Antibody designs against a Halomonas head-tail joining protein

Target, the head-tail joining protein from Halomonas: MSFSDLSDRLDEAVMEHLADTQSGTYTPATGDPVTLPVIVERDVERTVGGYQGTVVERRTELSVLLADLPDAKRGETITVGSDTWVLETPLANDGRWITWKVKPERP

Starting Fv, numbered sequentially along each chain: VH: EVQLQQSGAELVRPGASVKLSCKASGYTFTDYFMHWVKQTPVHGLEWIGAIDPYDGEVVYNQKFKGKATLTADISSTTAYMELRSLTSEDSAVYFCISYNILGPDDYWGQGTTLTVSS VL: DIVMTQSPSSLAVSAGEKVTLSCKSSQSFSGSSPLKSYLAWYQQKPGLSPTLLIYWISTRQSGVPDRFTGSGSGTDFTLTITSVQAEDLAVYYCKQGDLKWTFGGGTKLEIK

Computed backbone of the complex, before any changes:
């Protein structure tokens, strides 16, 4: 098998890892902080996915690997660089990445 | 064991409102989103919206904004859907679904039949 | 807004036959940041509530027989049943989304 590895890597793990991944620090309610790869997308415009009409929301989305944070809780924080983000709402889980809606710890 | 017990069948007149309930047990009510789905023979399954019992925030399918209002009562672990200004087109089976995005995992209620008849 | 189109709307097959059910989306899921969610398949037997059959395009829910296989990418997704049994009489729905849901119109499978 020549491994269409390049294609598989480009489609899923590699592209998300390499292009947008940063180092973050997760601070659990109990236990030690954990350093993990994080993807942060700031000022994302989202529409309601309804059949008609649109509502636009600007939000920050933060993605972590399911394997790293399978049981993260709302209200917990992840720090990326100088920004600390509060986990607000889980939005999606593709079996590898979990995407959270986040808000800044301090406005 | 997770269970969602929905309220019984409803027969209502056009123009009225109805409030359907979905009593949850067997899990932490605030951990999972509660979704509502309409089923008719013509359209199959249609997503109405979801409520996050943790903070009461709701996301609606735009088609059902103004028709449906979703609420949740944490103390009774019960989700509610109110349908207003009923017409015959609102006659359907309505399901509540407890959905864990982090699983993913879901549990469906047994359905409530709503008949709007003059 | 995403539209999910299933085909065929119904079919009847003999027990033991292979069937392939199609679900097509109006938009690709890859590259859509807020909708990093994948396709699921639901089975609804007569008189019962729907049950989750396949999630993340191809992952079987616990207890689902091996004869059910999900596949696809981009906008084109399929559910394949490799040896249909009498108990597979149901309507099959595809669904897109984790937080906001869109269902396909369903495919009714009958066993001759």
């Amino acid at each position: 098998m020549s491994f269409s590895d390049l294609s598989d890597r480009l489609d899923e793990a590699v592209m998300e890892h390499l292009a947008d991944t940063q180092s973050g620090t997760y601070t659990p309610a109990t236990g030690d902080p954990v350093t993990l790869p994080v993807i942060v997308e700031r000022d994302v415009e989202r529409t309601v996915g309804g059949y008609q009409g649109t509502v636009v929301e600007r939000r920050t989305e933060l993605s972590v690997l399911l394997a790293d944070l399978p049981d993260a809780k709302r209200g917990e924080t992840i720090t990326v660089g100088s920004d600390t983000w509060v986990l607000e709402t889980p939005l999606a889980n593709d079996g590898r990445w979990i995407t959270w809606k986040v808000k800044p710890e301090r406005p | 064991e997770v269970q969602l017990q929905q309220s019984g069948a409803e027969l209502v007149r056009p123009g009225a409102s109805v409030k359907l309930s979905c009593k949850a047990s067997g899990y932490t009510f605030t951990d999972y989103f509660m979704h509502w789905v309409k089923q008719t023979p013509v359209h199959g399954l249609e997503w109405i919206g979801a409520i996050d019992p943790y903070d009461g925030e709701v996301v609606y399918n735009q088609k059902f904004k103004g028709k449906a209002t979703l609420t949740a009562d944490i103390s009774s672990t019960t989700a509610y859907m109110e349908l207003r200004s009923l017409t015959s087109e609102d006659s359907a089976v309505y399901f509540c679904i407890s959905y864990n995005i982090l699983g993913p995992d879901d549990y469906w209620g047994q359905g409530t039949t709503l008949t709007v008849s003059s | 807004d995403i539209v999910m189109t299933q085909s065929p709307s119904s079919l009847a097959v003999s027990a033991g036959e292979k069937v392939t059910l199609s679900c097509k989306s109006s938009q690709s899921f890859s590259g859509s940041s807020p909708l990093k969610s994948y396709l699921a398949w639901y089975q609804q037997k007569p008189g019962l509530s729907p049950t989750l059959l396949i999630y993340w395009i191809s992952t079987r829910q616990s207890g689902v027989p091996d004869r059910f296989t999900g596949s696809g990418s981009g906008t084109d997704f399929t559910l394949t049943i490799t040896s249909v049994q009498a108990e597979d009489l149901a309507v099959y729905y595809c669904k897109q989304g984790d937080l906001k849901w869109t269902f396909g119109g369903g495919t009714k499978l009958e066993i001759k």

Nothing here has been measured: all structures and effects on binding are a model's predictions.

Design 1. Let's talk about heavy-chain L102Y, in CDR-H3. It is predicted to hurt binding severely. The leucine packs against target P90 and I98, and its backbone hydrogen-bonds to target N93. The tyrosine variant cannot be placed with confidence, so its contacts are unknown, though the rigid ring may be too bulky here. The starting design remains the baseline.

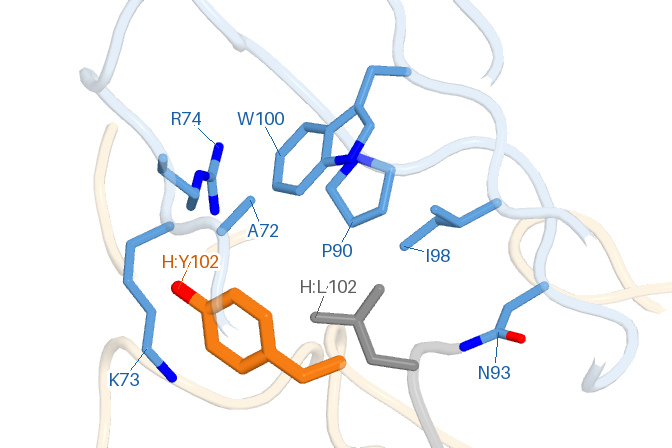
Heavy-chain L102Y near target P90, N93 and I98, with the old side chain in gray, the new one in orange and target residues in blue. Throughout, dashed lines are the polar contacts of just the one model drawn; the discussion ignores those that don't recur across predictions.

Design 2. Against the baseline, the light-chain D98Y variant loses heavily on predicted affinity. This CDR-L3 aspartate rests on target A92 and hydrogen-bonds to the backbone of target N93. Tyrosine yields no reliable pose, plausibly because a large ring cannot stand in for a short acceptor so close to the target's main chain. D98 stays.

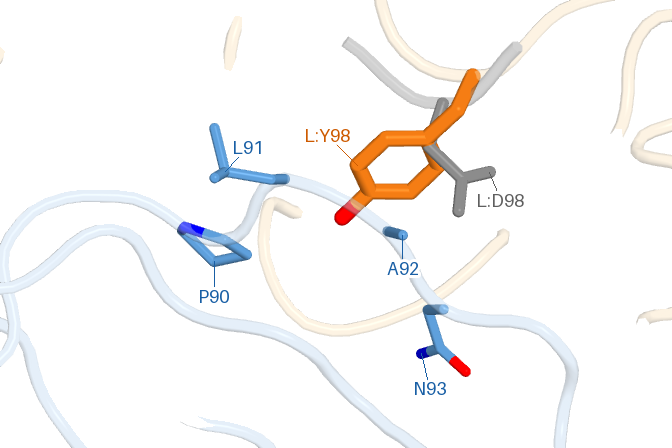
Light-chain D98Y beside target P90, L91, A92 and N93.

Design 3. With light-chain K100L in place, predicted binding is about the same as for the baseline. Lysine and leucine both only graze target T47 from CDR-L3. Elsewhere, heavy-chain Y60 gains packing on target G50, and heavy-chain K65 on target G53, without a net benefit. The substitution is dropped.

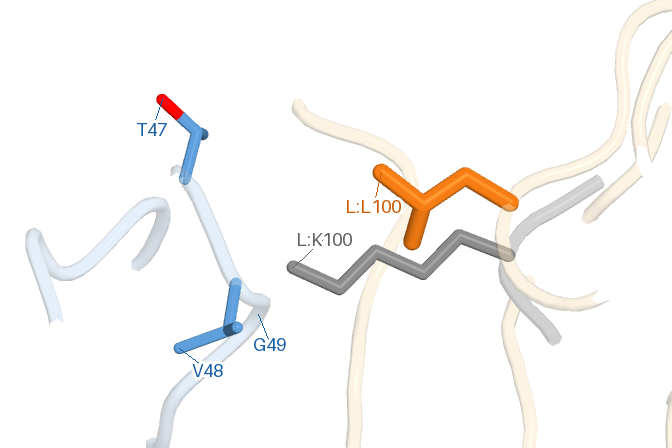
Light-chain K100L with target T47, V48 and G49.

Design 4. Light-chain K100Q is predicted to help binding greatly. Where lysine grazes target T47, glutamine brushes T47, V48 and G49, all lightly. The firmer gains are at heavy-chain Y60, which forms a backbone-to-backbone hydrogen bond with target G49 and packs on target Y51. Losing the charge cannot be the whole explanation, since leucine loses it too. A neutral, polar side chain may let this target loop settle against the heavy-chain framework. This design becomes the baseline.

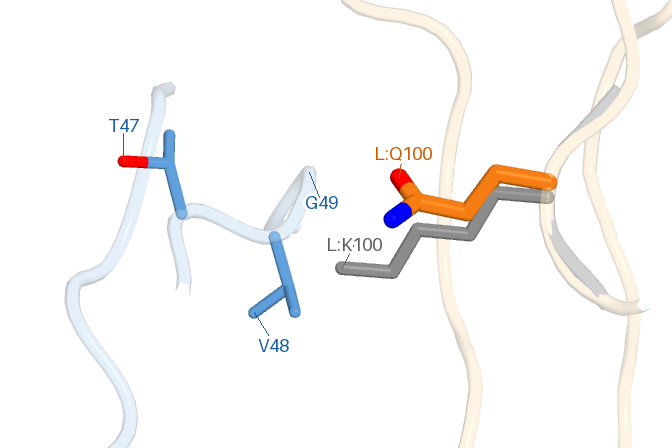
Light-chain K100Q with target T47, V48 and G49.

Design 5. Against the new baseline, the heavy-chain Y54F variant loses on predicted affinity. Either ring packs on target R74 from CDR-H2, but heavy-chain F33 loses its packing on target P90. The tyrosine hydroxyl has no modelled hydrogen bond to the target, so the contacts explain little; removing it may shift how the neighboring loops sit. Y54 is kept.

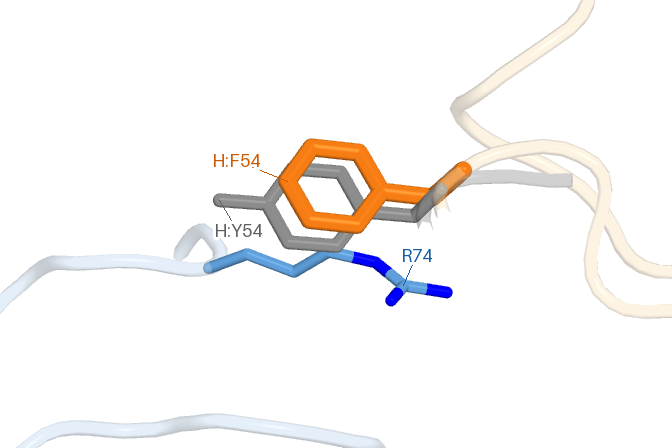
Heavy-chain Y54F next to target R74.

Design 6. With light-chain S33V in place, computed binding matches the baseline's. This CDR-L1 serine hydrogen-bonds to target E41 in the starting design, but in the baseline it only skims E41 and H17. Valine packs on target H17, a small nonpolar contact that apparently adds too little to matter. The serine stays.

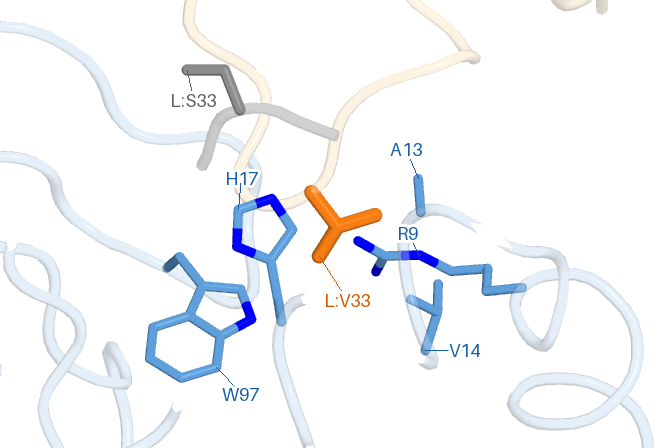
Light-chain S33V near target A13, V14, H17 and W97, with the old binder laid onto the new pose.

Design 7. Consider light-chain K36R, also in CDR-L1. It is not expected to change binding appreciably. The lysine lies near the like-charged target R96. Arginine adds a salt bridge to target E16 and packs on target D94, but remains close to R96. Burying more of a charged group beside another positive charge may offset those gains. K36 is retained.

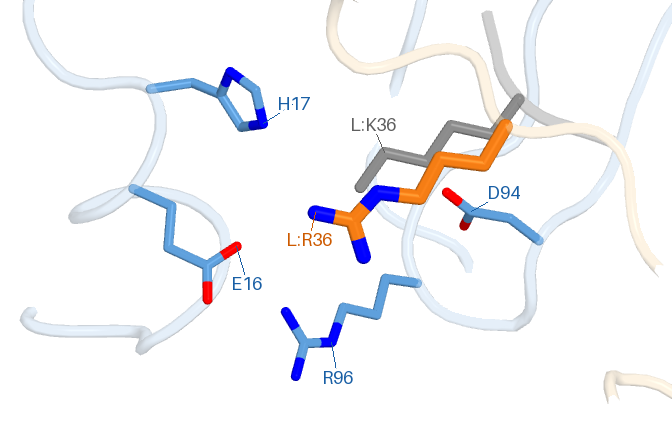
Light-chain K36R among target E16, H17, D94 and R96.

Design 8. Against the baseline, which now carries light-chain Q100, the heavy-chain L102Y variant loses badly on predicted affinity. Leucine here packs on target W100 as well as P90 and I98, and keeps its backbone hydrogen bond to target N93. Tyrosine again gives no trustworthy pose. The same result in two backgrounds suggests a local problem of fit, and the substitution is discarded.

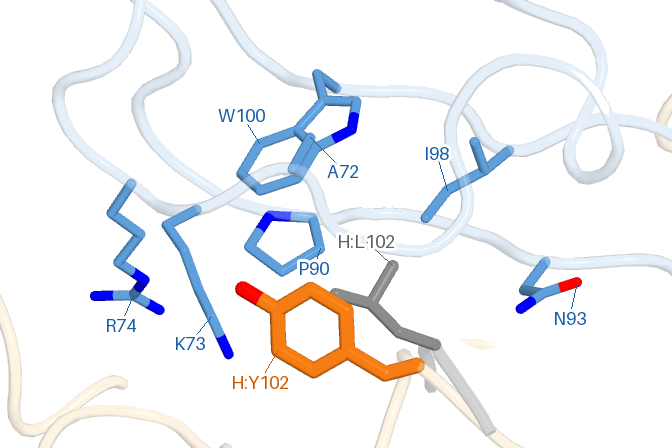
Heavy-chain L102Y with target P90, N93, I98 and W100.

Design 9. With heavy-chain L102Q in place, predicted binding is stronger than for the baseline. Glutamine keeps leucine's packing on target I98 and W100 and the backbone hydrogen bond to target N93. It gives up target P90, but packs on target D71 and hydrogen-bonds to the backbone of target A72. The site seems to be a nonpolar patch with a polar rim, which suits a slim side chain ending in an amide. This design is the new baseline.

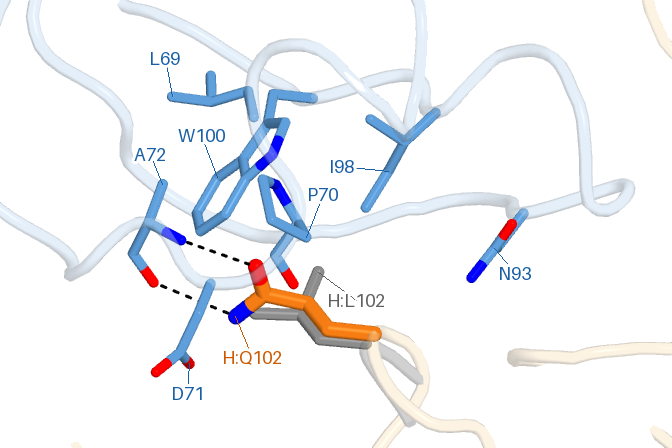
Heavy-chain L102Q with target D71, A72, N93, I98 and W100.

Design 10. Let's turn to heavy-chain D52Y, in CDR-H2. It is predicted to hurt binding. Tyrosine replaces the aspartate's salt bridge to target R74 with a hydrogen bond and packs on target T89. R74 also gains a salt bridge with heavy-chain D31 and a hydrogen bond with the backbone of heavy-chain T30.

However, heavy-chain Y60 loses its backbone bond to target G49 and its packing on target Y51, and heavy-chain Q62 loses its bond to the target G50 backbone. Heavy-chain E57 also approaches the like-charged target E57. The larger residue probably buys local contacts by disturbing the wider fit. D52 stays.

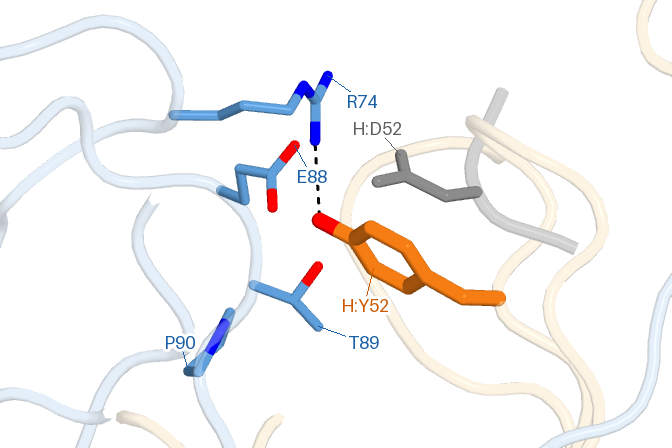
Heavy-chain D52Y near target R74, E88, T89 and P90.

Design 11. Against the baseline, the heavy-chain Q102R variant loses by a wide margin on predicted affinity. Arginine keeps the hydrogen bonds to target A72 and N93 and the packing on target I98, but loses glutamine's packing on target D71 and W100. Heavy-chain Q62 also comes off target T54. Hydrogen bonding alone appears insufficient: arginine may be too long, or its charge too costly to bury. Q102 is kept.

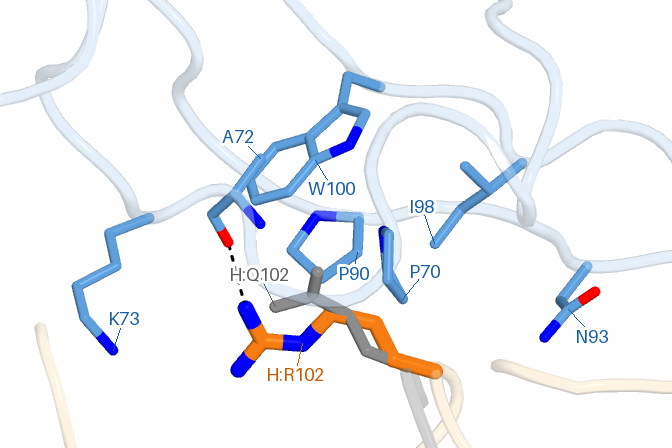
Heavy-chain Q102R with target A72, N93, I98 and W100.

Design 12. With heavy-chain V58H in place, predicted binding is level with the baseline. Both residues make only glancing contact with target G49 from CDR-H2. Heavy-chain V59 gains packing on G49, and the backbone of light-chain S32 hydrogen-bonds to target H17. Meanwhile, heavy-chain Q62 loses target T54, and heavy-chain E57 nears target E57. These scattered changes seem to cancel, and V58 remains.

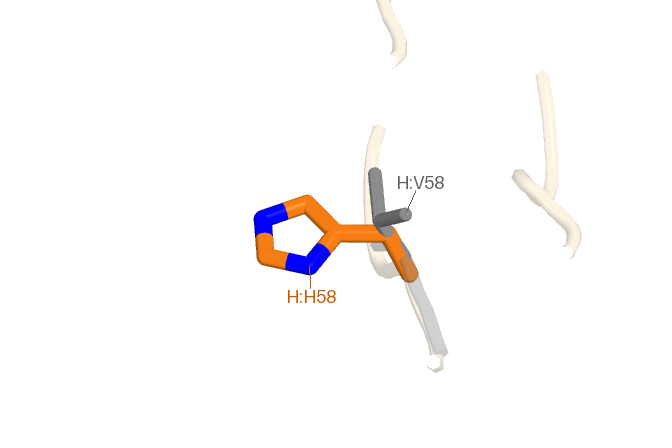
Heavy-chain V58H, with no target residue close enough to be drawn.

Design 13. Consider light-chain W56E, in CDR-L2. It is predicted to weaken binding sharply. Tryptophan covers target L66, N93, D94 and G95 and hydrogen-bonds to the N93 backbone. Glutamate reaches only G95, packing on it and bonding to its backbone. Heavy-chain Y60 and Q62 also lose contacts with target G50, and Q62 with target G53. The likely costs are the lost aromatic surface and an acid placed near target D94. W56 stays.

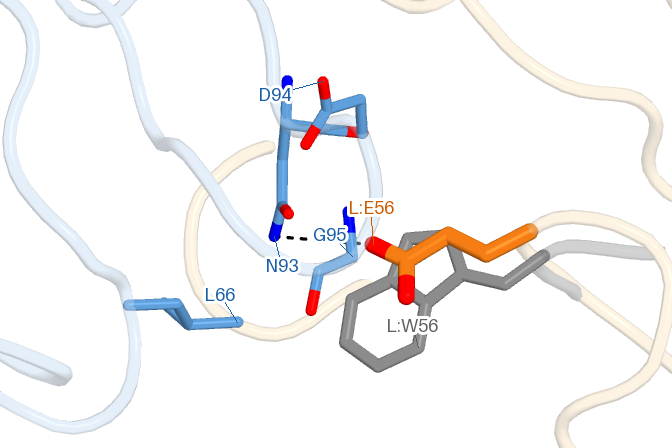
Light-chain W56E against target L66, N93, D94 and G95.

Design 14. Against the baseline, the heavy-chain G103A variant ties on predicted affinity. Glycine and alanine alike sit at the fringe of target N93. CDR-H3 appears to have room for the methyl group but nothing for it to pack against, and the glycine is kept.

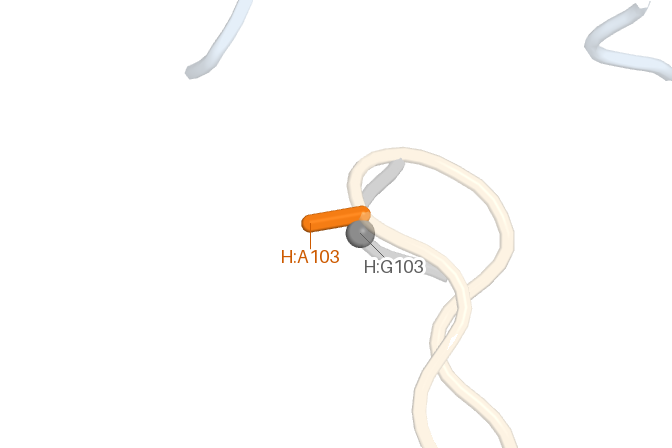
Heavy-chain G103A, with no target residue near enough to show.

Design 15. With light-chain Y38T in place, computed binding is stronger than for the baseline. The CDR-L1 tyrosine packs on target N93 and D94, whereas threonine only brushes N93. The contacts do not explain the gain. One possibility is that the smaller residue relieves crowding around a target segment that several other side chains also hold. This design becomes the baseline.

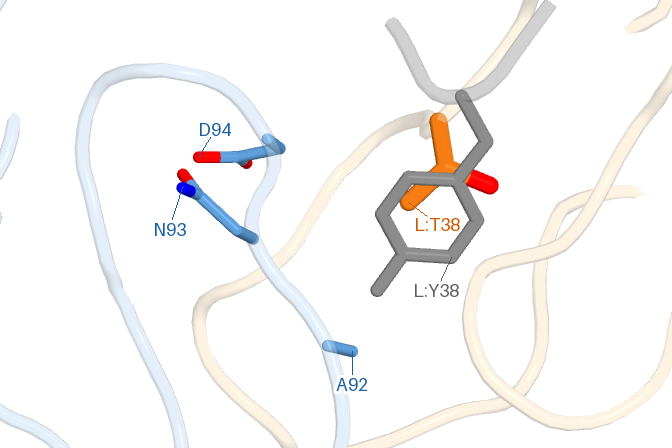
Light-chain Y38T beside target A92, N93 and D94.

Design 16. Heavy-chain T30D, in CDR-H1, is predicted to leave binding essentially unchanged. Threonine is only marginally in contact with target R74, and so is aspartate. The charges are complementary, but no salt bridge forms, presumably because the position is too far away. T30 stays.

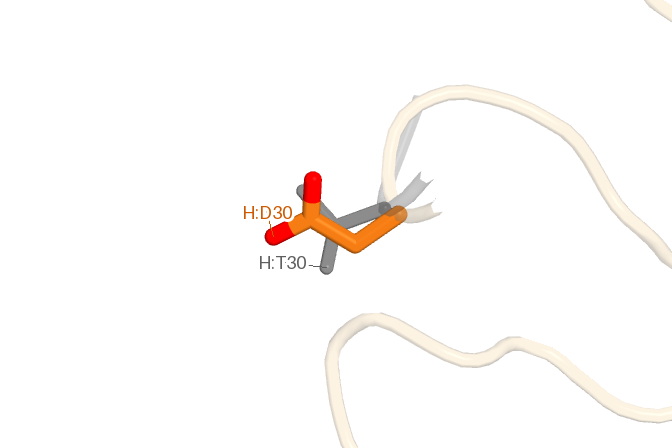
Heavy-chain T30D, with no target residue within drawing range.

Design 17. Against the baseline, the light-chain L35V variant ties on predicted affinity. Leucine packs on target A92, N93, D94 and W97 from CDR-L1, and valine keeps all but N93. Either branched nonpolar residue seems able to cover this patch. L35 is retained.

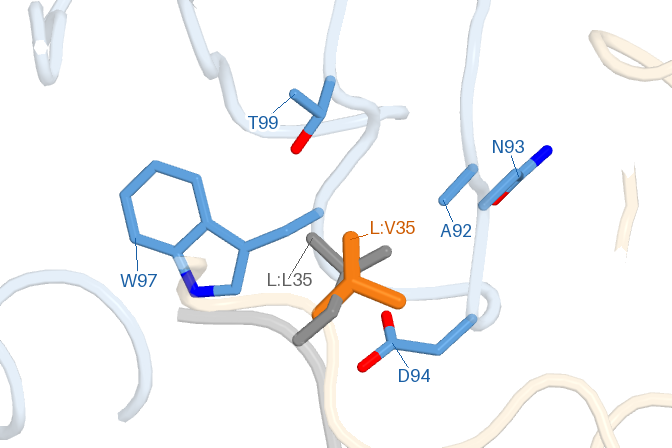
Light-chain L35V with target A92, N93, D94 and W97.

The best design overall is design 15, which combines light-chain K100Q, heavy-chain L102Q and light-chain Y38T. It is predicted to bind far better than the starting design, and its interface is modelled with confidence.

Final sequence: VH: EVQLQQSGAELVRPGASVKLSCKASGYTFTDYFMHWVKQTPVHGLEWIGAIDPYDGEVVYNQKFKGKATLTADISSTTAYMELRSLTSEDSAVYFCISYNIQGPDDYWGQGTTLTVSS VL: DIVMTQSPSSLAVSAGEKVTLSCKSSQSFSGSSPLKSTLAWYQQKPGLSPTLLIYWISTRQSGVPDRFTGSGSGTDFTLTITSVQAEDLAVYYCKQGDLQWTFGGGTKLEIK

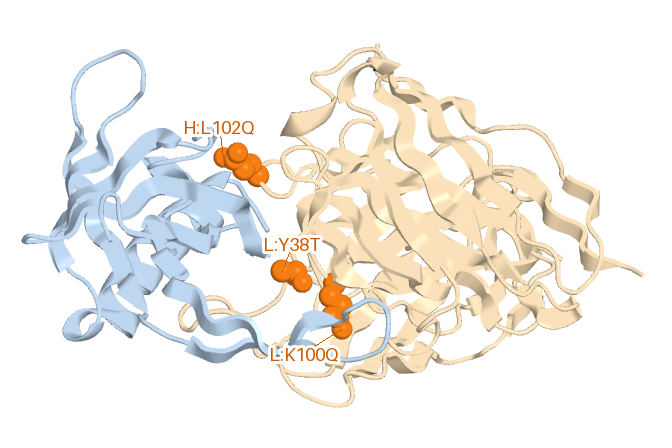
The whole final complex, with the target in pale blue, the binder in pale orange and side chains that differ from the start as orange spheres.

The predictions favor a binder centered on the target segment from P90 to G95. Target N93 is hydrogen-bonded by the backbones of heavy-chain I101 and Q102, and its own backbone by light-chain W56 and D98. Keep the broad tryptophan at light-chain 56 and the short aspartate at light-chain 98. Heavy-chain 102 does best with a slim, neutral, polar residue that packs on target I98 and W100 while bonding to the A72 backbone. In the light chain, position 35 accepts leucine or valine, and position 38 prefers threonine to tyrosine.

On the flanks, the predictions favor heavy-chain D52 and Y54 around target R74, and glutamine at light-chain 100 beside the target loop that heavy-chain Y60, Q62, K65 and G66 hold from G49 to T54. Light-chain S32, P34 and K36 extend the interface to target E61, H17 and E16, respectively, though those contacts are not isolated by any beneficial substitution.

The models argue against tyrosine or arginine at heavy-chain 102, tyrosine at heavy-chain 52 or light-chain 98, phenylalanine at heavy-chain 54, and glutamate at light-chain 56. The substitutions tried at heavy-chain 30, 58 and 103 and light-chain 33 and 36 offer no predicted gain. Be wary of any new local contact that comes at the expense of the framework's hold on the target G49 loop.